User: What surface does this nanobody cover on its target, the archaeal small ribosomal subunit protein uS9?

Target: MVIETSGARKTAVARATIREGKGRIRINGVPIEIYQPELAKLKMMEPVMLAGDKISKIDISVNMRGGGVIGQAEAARTAISRALVDFFKDQDLEKTFKEYDRALLVNDVRKKLPKKPGGTGARKKKQKSYR

Starting nanobody: QVQLQESGGGLVQAGGSLRLSCTTSGRTSGLRILSWFRQAPGEEREFVGAILVKVDVTDYADSVKGRFTISRDNAKNTFYLQMNSLKTEDTAVYYCAAMEVDRANGFEFYVYWGQGTQVTVSS

Computed backbone of the complex, before any changes:
Amino acid sequence: MVIETSGARKTAVARATIREGKGRIRINGVPIEIYQPELAKLKMMEPVMLAGDKISKIDISVNMRGGGVIGQAEAARTAISRALVDFFKDQDLEKTFKEYDRALLVNDVRKKLPKKPGGTGARKKKQKSYR
Amino acid sequence: QVQLQESGGGLVQAGGSLRLSCTTSGRTSGLRILSWFRQAPGEEREFVGAILVKVDVTDYADSVKGRFTISRDNAKNTFYLQMNSLKTEDTAVYYCAAMEVDRANGFEFYVYWGQGTQVTVSS
């Protein structure tokens, strides 16, 4: 059984292919365990960590295109989350994903709020580790 | 605004154990992932392990799996890295990090880092 799912964030698009396997997850051909930058890896790992032991029964391949590094990671985490729910047909897993972060299963369509004068700039300490 | 402070580093003999602490303060309600990284001299910072705040689910780098454990004490706003069976290869500056994601805007995420604590494992 092979299932294909997708996720999107702005211009970033991800397609996940899931099949019976031994827990191997690859992102654009790279094992997720060594994917860089590590912050993007962590975002994509959220559904993997939530799925727990179920990961050992499947392999996932994700292909991402477009957007920036964080947008790709968000698209990929949605594609992965949908793939896991669809493959296992597990209502408890779906409930866990929804309670953790609804964006795992649904693309975020809410608009970014416009910046207001005197707004968010001073609190923002940007971590640029993407390469 | 989130501030992180590590403690518990030091010198330990190979085979020994050490527990690092990371205390979080400030506006912590939006934090989603707490993690540990480390950096040996001349090397890039590498992932050690992470915990998902809402559900206390953990994951670790292969090099430390089975030896290191992450846990949390919500009452103290602190999370820990328990390091057992230490090897000289574990010598590094250890950093805690917290990741906040703003779902309302969809376009911003923030990473907050501690200052680092030195762990030295002698043979």
């Amino acid at each position: 059984m092979v299932i294909e799912t997708s996720g999107a964030r702005k211009t970033a698009v991800a397609r996940a292919t899931i099949r019976e396997g031994k827990g191997r997850i690859r992102i654009n051909g790279v094992p997720i365990e060594i994917y860089q930058p590590e912050l993007a890896k962590l975002k994509m790992m959220e559904p993997v960590m939530l799925a727990g032991d179920k990961i050992s029964k499947i392999d996932i391949s994700v292909n991402m295109r477009g957007g920036g590094v964080i947008g790709q990671a968000e698209a990929a985490r949605t594609a992965i989350s949908r793939a896991l729910v669809d493959f296992f047909k597990d209502q408890d897993l779906e409930k866990t994903f929804k309670e953790y972060d609804r964006a795992l299963l649904v693309n975020d369509v809410r608009k970014k709020l416009p910046k207001k004068p005197g707004g968010t700039g001073a609190r923002k300490k940007k971590q640029k580790s993407y390469r | 605004q989130v501030q992180l402070q590590e403690s518990g580093g030091g010198l330990v003999q190979a085979g020994g154990s050490l527990r690092l602490s990371c205390t979080t303060s400030g506006r912590t309600s939006g934090l989603r992932i707490l993690s540990w990284f480390r950096q040996a001299p001349g090397e890039e910072r590498e992932f050690v392990g992470a915990i998902l705040v809402k559900v206390d689910v953990t994951d670790y780098a292969d090099s430390v799996k089975g030896r290191f454990t992450i846990s949390r004490d919500n009452a103290k706003n602190t999370f820990y890295l328990q390091m057992n069976s230490l090897k000289t290869e574990d010598t590094a500056v250890y950093y805690c990090a917290a990741m906040e994601v703003d779902r309302a805007n969809g376009f911003e995420f923030y990473v907050y880092w501690g200052q680092g604590t030195q762990v030295t494992v002698s043979s």

Expert: It covers a mostly helical face, where target L39, L42, M49, L50 and Y100 offer nonpolar surface among charged residues such as E38, E46 and D101. All three CDR loops and part of the framework take part. Numbering runs sequentially along each chain and follows no antibody scheme. Every structure and binding effect here is computed, not measured.

User: With the starting design as the template, could Y110K give the binder a tighter hold on the target?

Expert: No, the predicted hold stays similar. Neither tyrosine nor lysine at this CDR3 position keeps a consistent contact with the target, which probably explains the indifference. The template stays as it is.

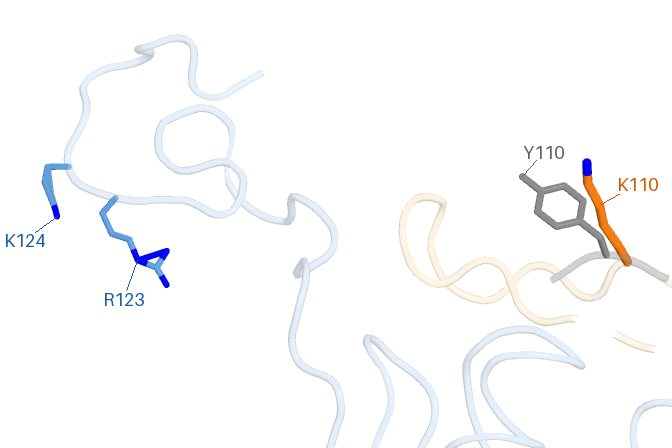
Y110K is shown with target R123 and K124, with the old side chain in gray, the new one in orange and target residues in blue. In every panel, a dashed line is a polar contact in that particular model; only those that persist from model to model count as bonds in the text.

User: Is binding impaired by V55F together with F107D?

Expert: Not at all; it's predicted to be enhanced. In CDR2, V55 touches only target L50, while the larger phenylalanine also reaches T96 and Y100. In CDR3, F107 only grazes target R9, whereas aspartate lies against it with a salt bridge and a backbone hydrogen bond, despite the like charge of target D108 nearby. The binder shifts, and either change could supply the gain. Both enter the template.

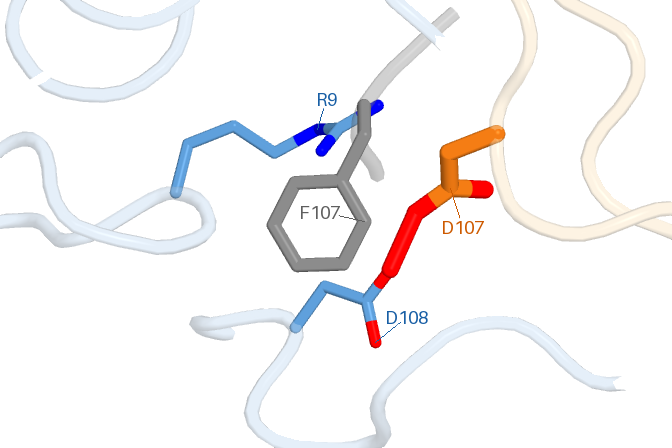
F107D is shown with target R9 and D108, with the old binder laid onto the new pose.

User: Would the design with A50I and M99F bind more weakly than the template, or more strongly?

Expert: More weakly, the prediction says. Isoleucine in CDR2 presses against target L42 and M49, which alanine only brushes, and phenylalanine in CDR3 adds target L42 to methionine's contact with L39. But the binder moves, and its I33 and F47 both lose target L42. The added bulk may displace existing contacts, though neither change is tested alone.

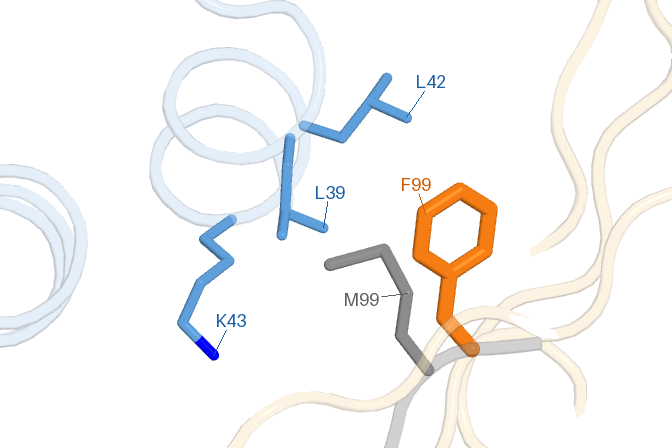
M99F is shown with target L39, L42 and K43.

User: Is the design with N105E and G106W a stronger or weaker binder than the template?

Expert: Weaker, as modelled. In CDR3, N105 rests against target K115, while glutamate finds no lasting partner. Tryptophan reaches target K10 and K112, where glycine only skims R9, but the binder shifts and its D107 no longer lies against R9. The new contacts apparently fail to repay those lost.

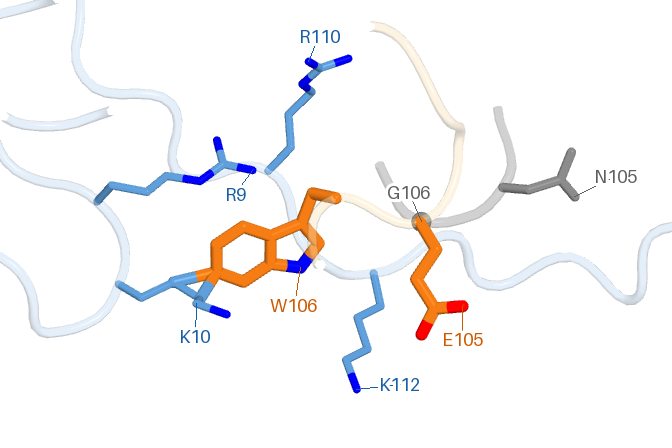
G106W and N105E are shown with target R9, K10, R110 and K112, with the old binder laid onto the new pose.

User: Could G106E alone tighten the hold?

Expert: No, a looser hold is predicted. Glycine's faint contact with target R9 becomes a backbone hydrogen bond, but the new negative charge sits near target D108. The binder moves, and its D107 again loses its packing against R9. Charge repulsion may contribute, although the same loss in the tryptophan design suggests this loop needs glycine's small size or flexibility.

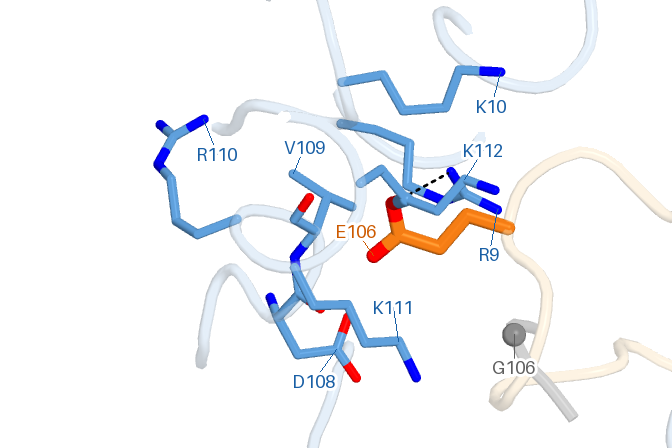
G106E is shown with target R9, K10 and D108 through K112, with the old binder laid onto the new pose.

User: Is binding impaired by R32D with D107E?

Expert: Yes, severely in the prediction, which cannot place the binder reliably. In the template, R32 of CDR1 lies against target Y100 and forms a salt bridge with D101, while binder D107 pairs with target R9. Aspartate at 32 would face a like charge, and the longer glutamate might fit R9 less well, but their effects cannot be separated.

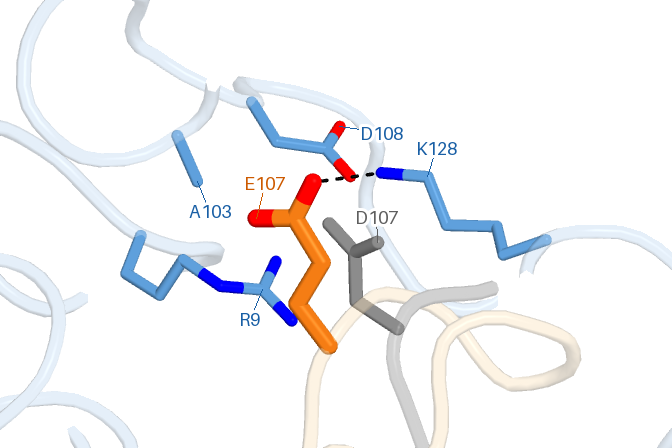
D107E is shown with target R9, A103, D108 and K128.

User: Would the R103W design bind more weakly than the template, or more strongly?

Expert: Far more weakly, by prediction. R103 in CDR3 forms salt bridges with target E74 and D101, despite lying near target R9 and R77. With tryptophan, no dependable binding arrangement emerges. A bulky neutral ring cannot replace those charge pairs, which is a plausible cause.

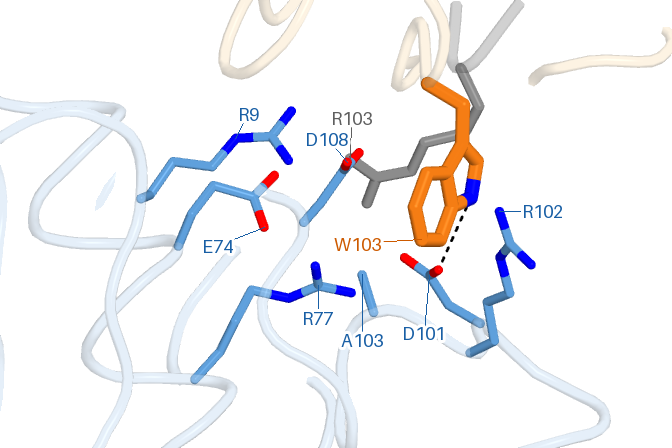
R103W is shown with target residues including R9, E74, R77 and D101.

User: Is the L52F design a stronger or weaker binder than the template?

Expert: Much weaker, as computed. L52 in CDR2 nestles among target E46, M49, L50 and Y100, and with phenylalanine the binder's position becomes uncertain. Both side chains are hydrophobic, so the likely problem is fitting a larger, rigid ring into that space.

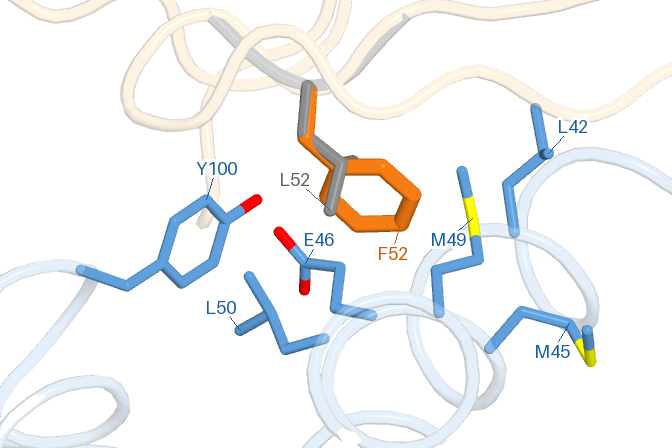
L52F is shown with target residues including E46, M49, L50 and Y100, with the variant laid onto the earlier design's pose.

User: Could V57F give the binder a tighter hold?

Expert: No, a far looser hold is expected. V57 in CDR2 sits against target M49, and the phenylalanine design has no convincing placement. Binder L52 and D59 also meet that methionine, so there may be little room for a ring.

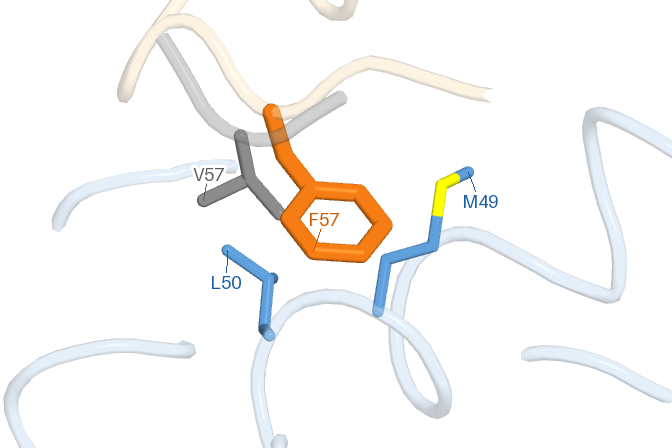
V57F is shown with target M49 and L50.

User: Is binding impaired by R32L with A50R?

Expert: Yes, predicted binding is greatly impaired, with no trustworthy complex to inspect. Leucine cannot keep R32's salt bridge to target D101, and arginine puts a long, charged side chain where A50 lightly meets the nonpolar target L42 and M49. Either could be responsible.

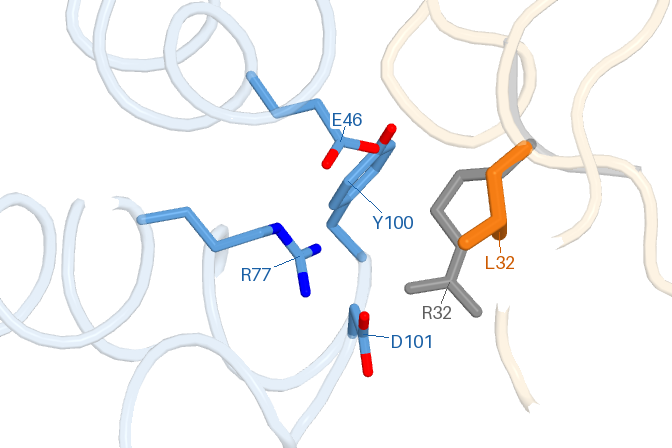
R32L is shown with target E46, R77, Y100 and D101, with the variant laid onto the earlier design's pose.

User: Would the V111L design bind more weakly than the template, or more strongly?

Expert: Far more strongly, the prediction says. Valine at this CDR3 position touches only target L39, while leucine, one carbon larger, spans E38, L39 and L42. The binder resettles so that framework R45 forms a salt bridge with target E38, and framework F47 meets target K41 and M45.

In exchange, binder R103 loses its bridge to target D101, and binder D107 and F109 lose their packing against target R9 and I70, respectively. Better seating on the helix appears to outweigh those losses. V111L joins the template.

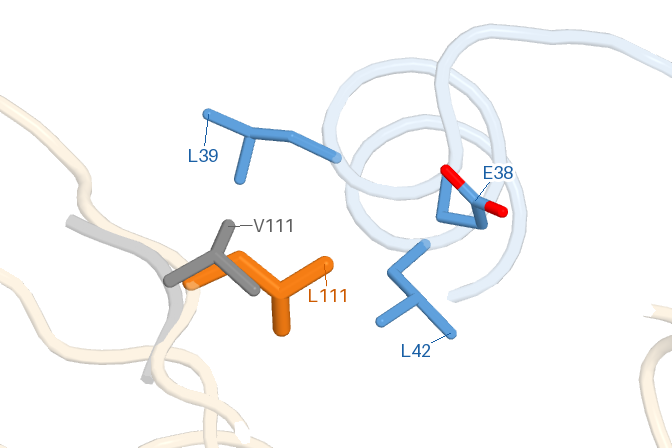
V111L is shown with target E38, L39 and L42, with the old binder laid onto the new pose.

User: Is the design with I51V and L111R a stronger or weaker binder than this template?

Expert: Much weaker, as modelled, and its placement is unresolved. I51 in CDR2 only brushes target M49, whereas L111 covers target E38, L39 and L42. A charge against those two leucines is the likelier culprit, even with E38 nearby, but the change at 51 may contribute.

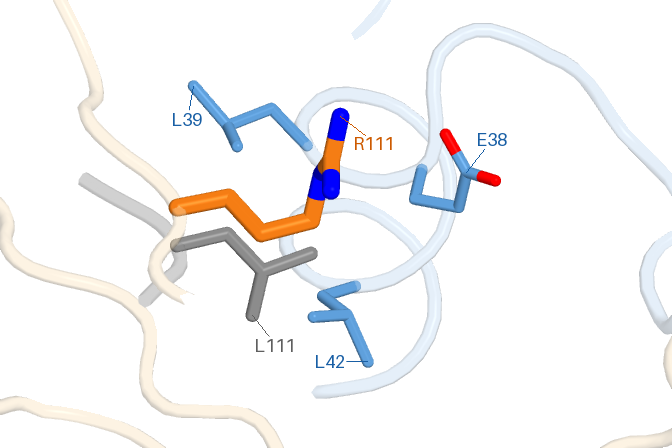
L111R is shown with target E38, L39 and L42.

User: Could V57N with L111D tighten the hold?

Expert: No, the predicted hold is far looser, without a reliable bound structure. Asparagine makes V57's contact with target M49 polar, while aspartate would replace L111's hydrophobic contacts with a negative charge beside target E38. Both seem poor matches, and neither can be singled out.

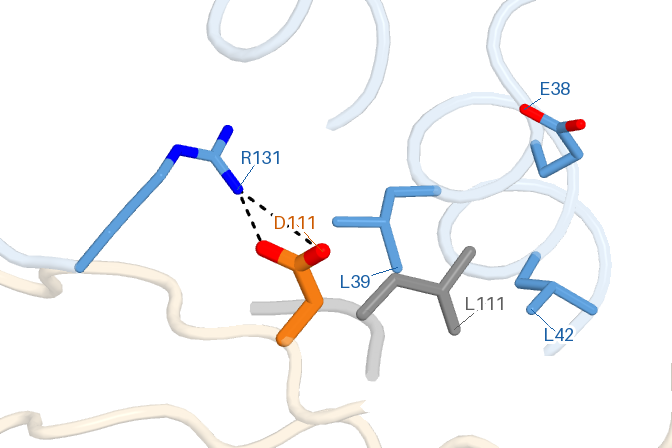
L111D is shown with target E38, L39, L42 and R131.

User: Is binding impaired by D59E?

Expert: Yes, heavily, according to the prediction. D59 in CDR2 rests against target M49. Glutamate instead meets target E38, K41 and L42, with a salt bridge to K41, and the binder sits in a different orientation. The longer side chain may not fit the template's arrangement, and a new salt bridge is no guarantee of improvement.

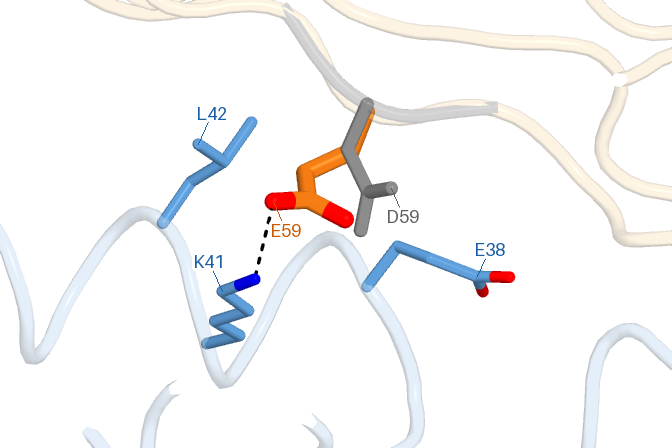
D59E is shown with target E38, K41 and L42, with the old binder laid onto the new pose.

User: Would the design with L52R and V57N bind more weakly than the template, or more strongly?

Expert: Far more weakly, as computed, with no clear position on the target. In the template, L52 contacts target M49, L50 and Y100, and V57 also meets M49. A long, charged residue and a polar one probably suit this hydrophobic patch badly, though their shares of the loss are unknown.

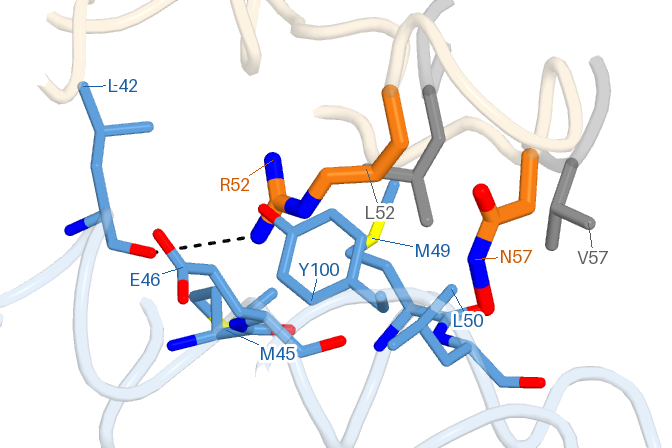
L52R and V57N are shown with target residues including M49, L50 and Y100.

User: Is the design with G106T and F109Q a stronger or weaker binder than the template?

Expert: Much weaker, by prediction. G106 has no stable partner in this template, and threonine only grazes target R9 and K112. Also in CDR3, glutamine keeps F109's contact with target K43 and adds a hydrogen bond to E74. However, the binder shifts, and its F47, A50 and K54 lose their packing against target M45, M49 and E99, respectively. Either change might be unseating these distant parts of the interface.

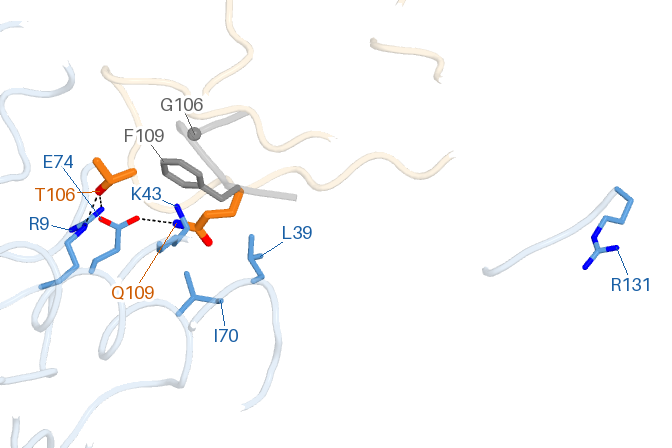
F109Q and G106T are shown with target residues including R9, K43 and E74.

User: Could L52T with F55R give the binder a tighter hold?

Expert: No, the expected hold stays similar. Threonine keeps target M49 but gives up leucine's contacts with L50 and Y100. Arginine trades F55's packing against target L50, E99 and Y100 for contact with T96 and a salt bridge to E99. As the binder adjusts, its M99 gains target E46 and its K54 no longer rests against E99. Gains and losses seem to balance, and the template is unchanged.

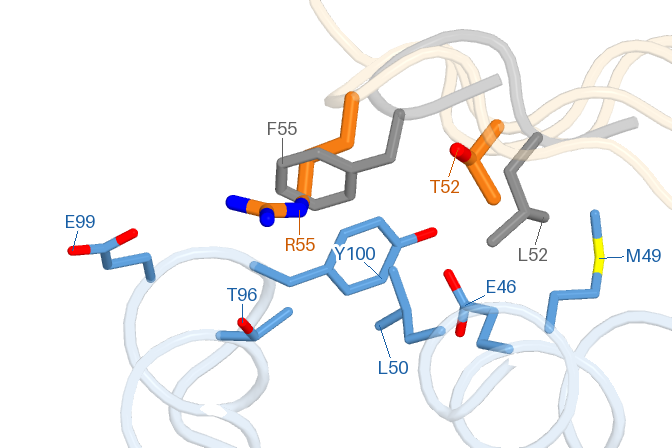
F55R and L52T are shown with target E46, M49, L50, T96, E99 and Y100.

User: Which design is best overall?

Expert: It is the one carrying V55F, F107D and V111L, which is predicted to bind far better than the start and has a confidently modelled interface.

Its sequence is: QVQLQESGGGLVQAGGSLRLSCTTSGRTSGLRILSWFRQAPGEEREFVGAILVKFDVTDYADSVKGRFTISRDNAKNTFYLQMNSLKTEDTAVYYCAAMEVDRANGDEFYLYWGQGTQVTVSS

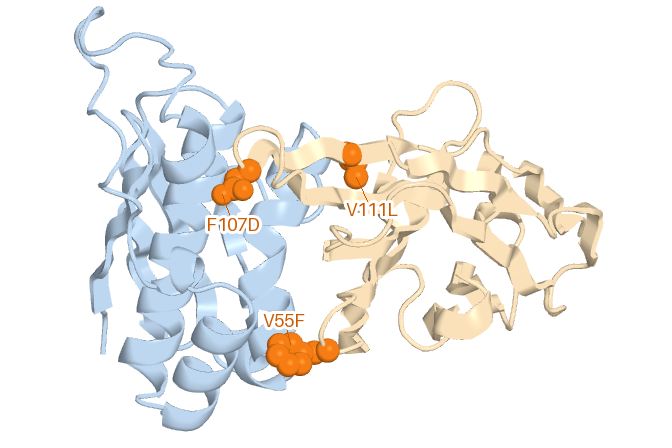
The whole final complex is shown with the target in pale blue, the binder in pale orange and the side chains that differ from the start as orange spheres.

User: What does this target want from a binder?

Expert: The predictions favor closely fitted hydrophobic side chains on two patches. Around target L39, L42 and M45, they favor leucine at binder 111, supported by I33, F37, F47 and M99. Around target M49, L50 and Y100, they favor a CDR2 with small A50, aliphatic L52 and V57, and the short aspartate at 59. Phenylalanine fits at binder 55, though its gain comes jointly with F107D, and arginine there does about as well when paired with threonine at 52.

At the acidic rim, the favored design supplies positive charge: binder R32 pairs with target E46 and D101, and binder R45 with target E38. Binder R103 also looks worth keeping, although that evidence predates the shift caused by V111L.

The predictions argue against aromatic rings at binder 52, 57 or 103, a longer acid at 59, and replacing G106. From paired changes only, they also discourage charge at 111, bulk at 50 and removing R32. Extra contacts tend to be favored only when the binder stays well seated on both hydrophobic patches.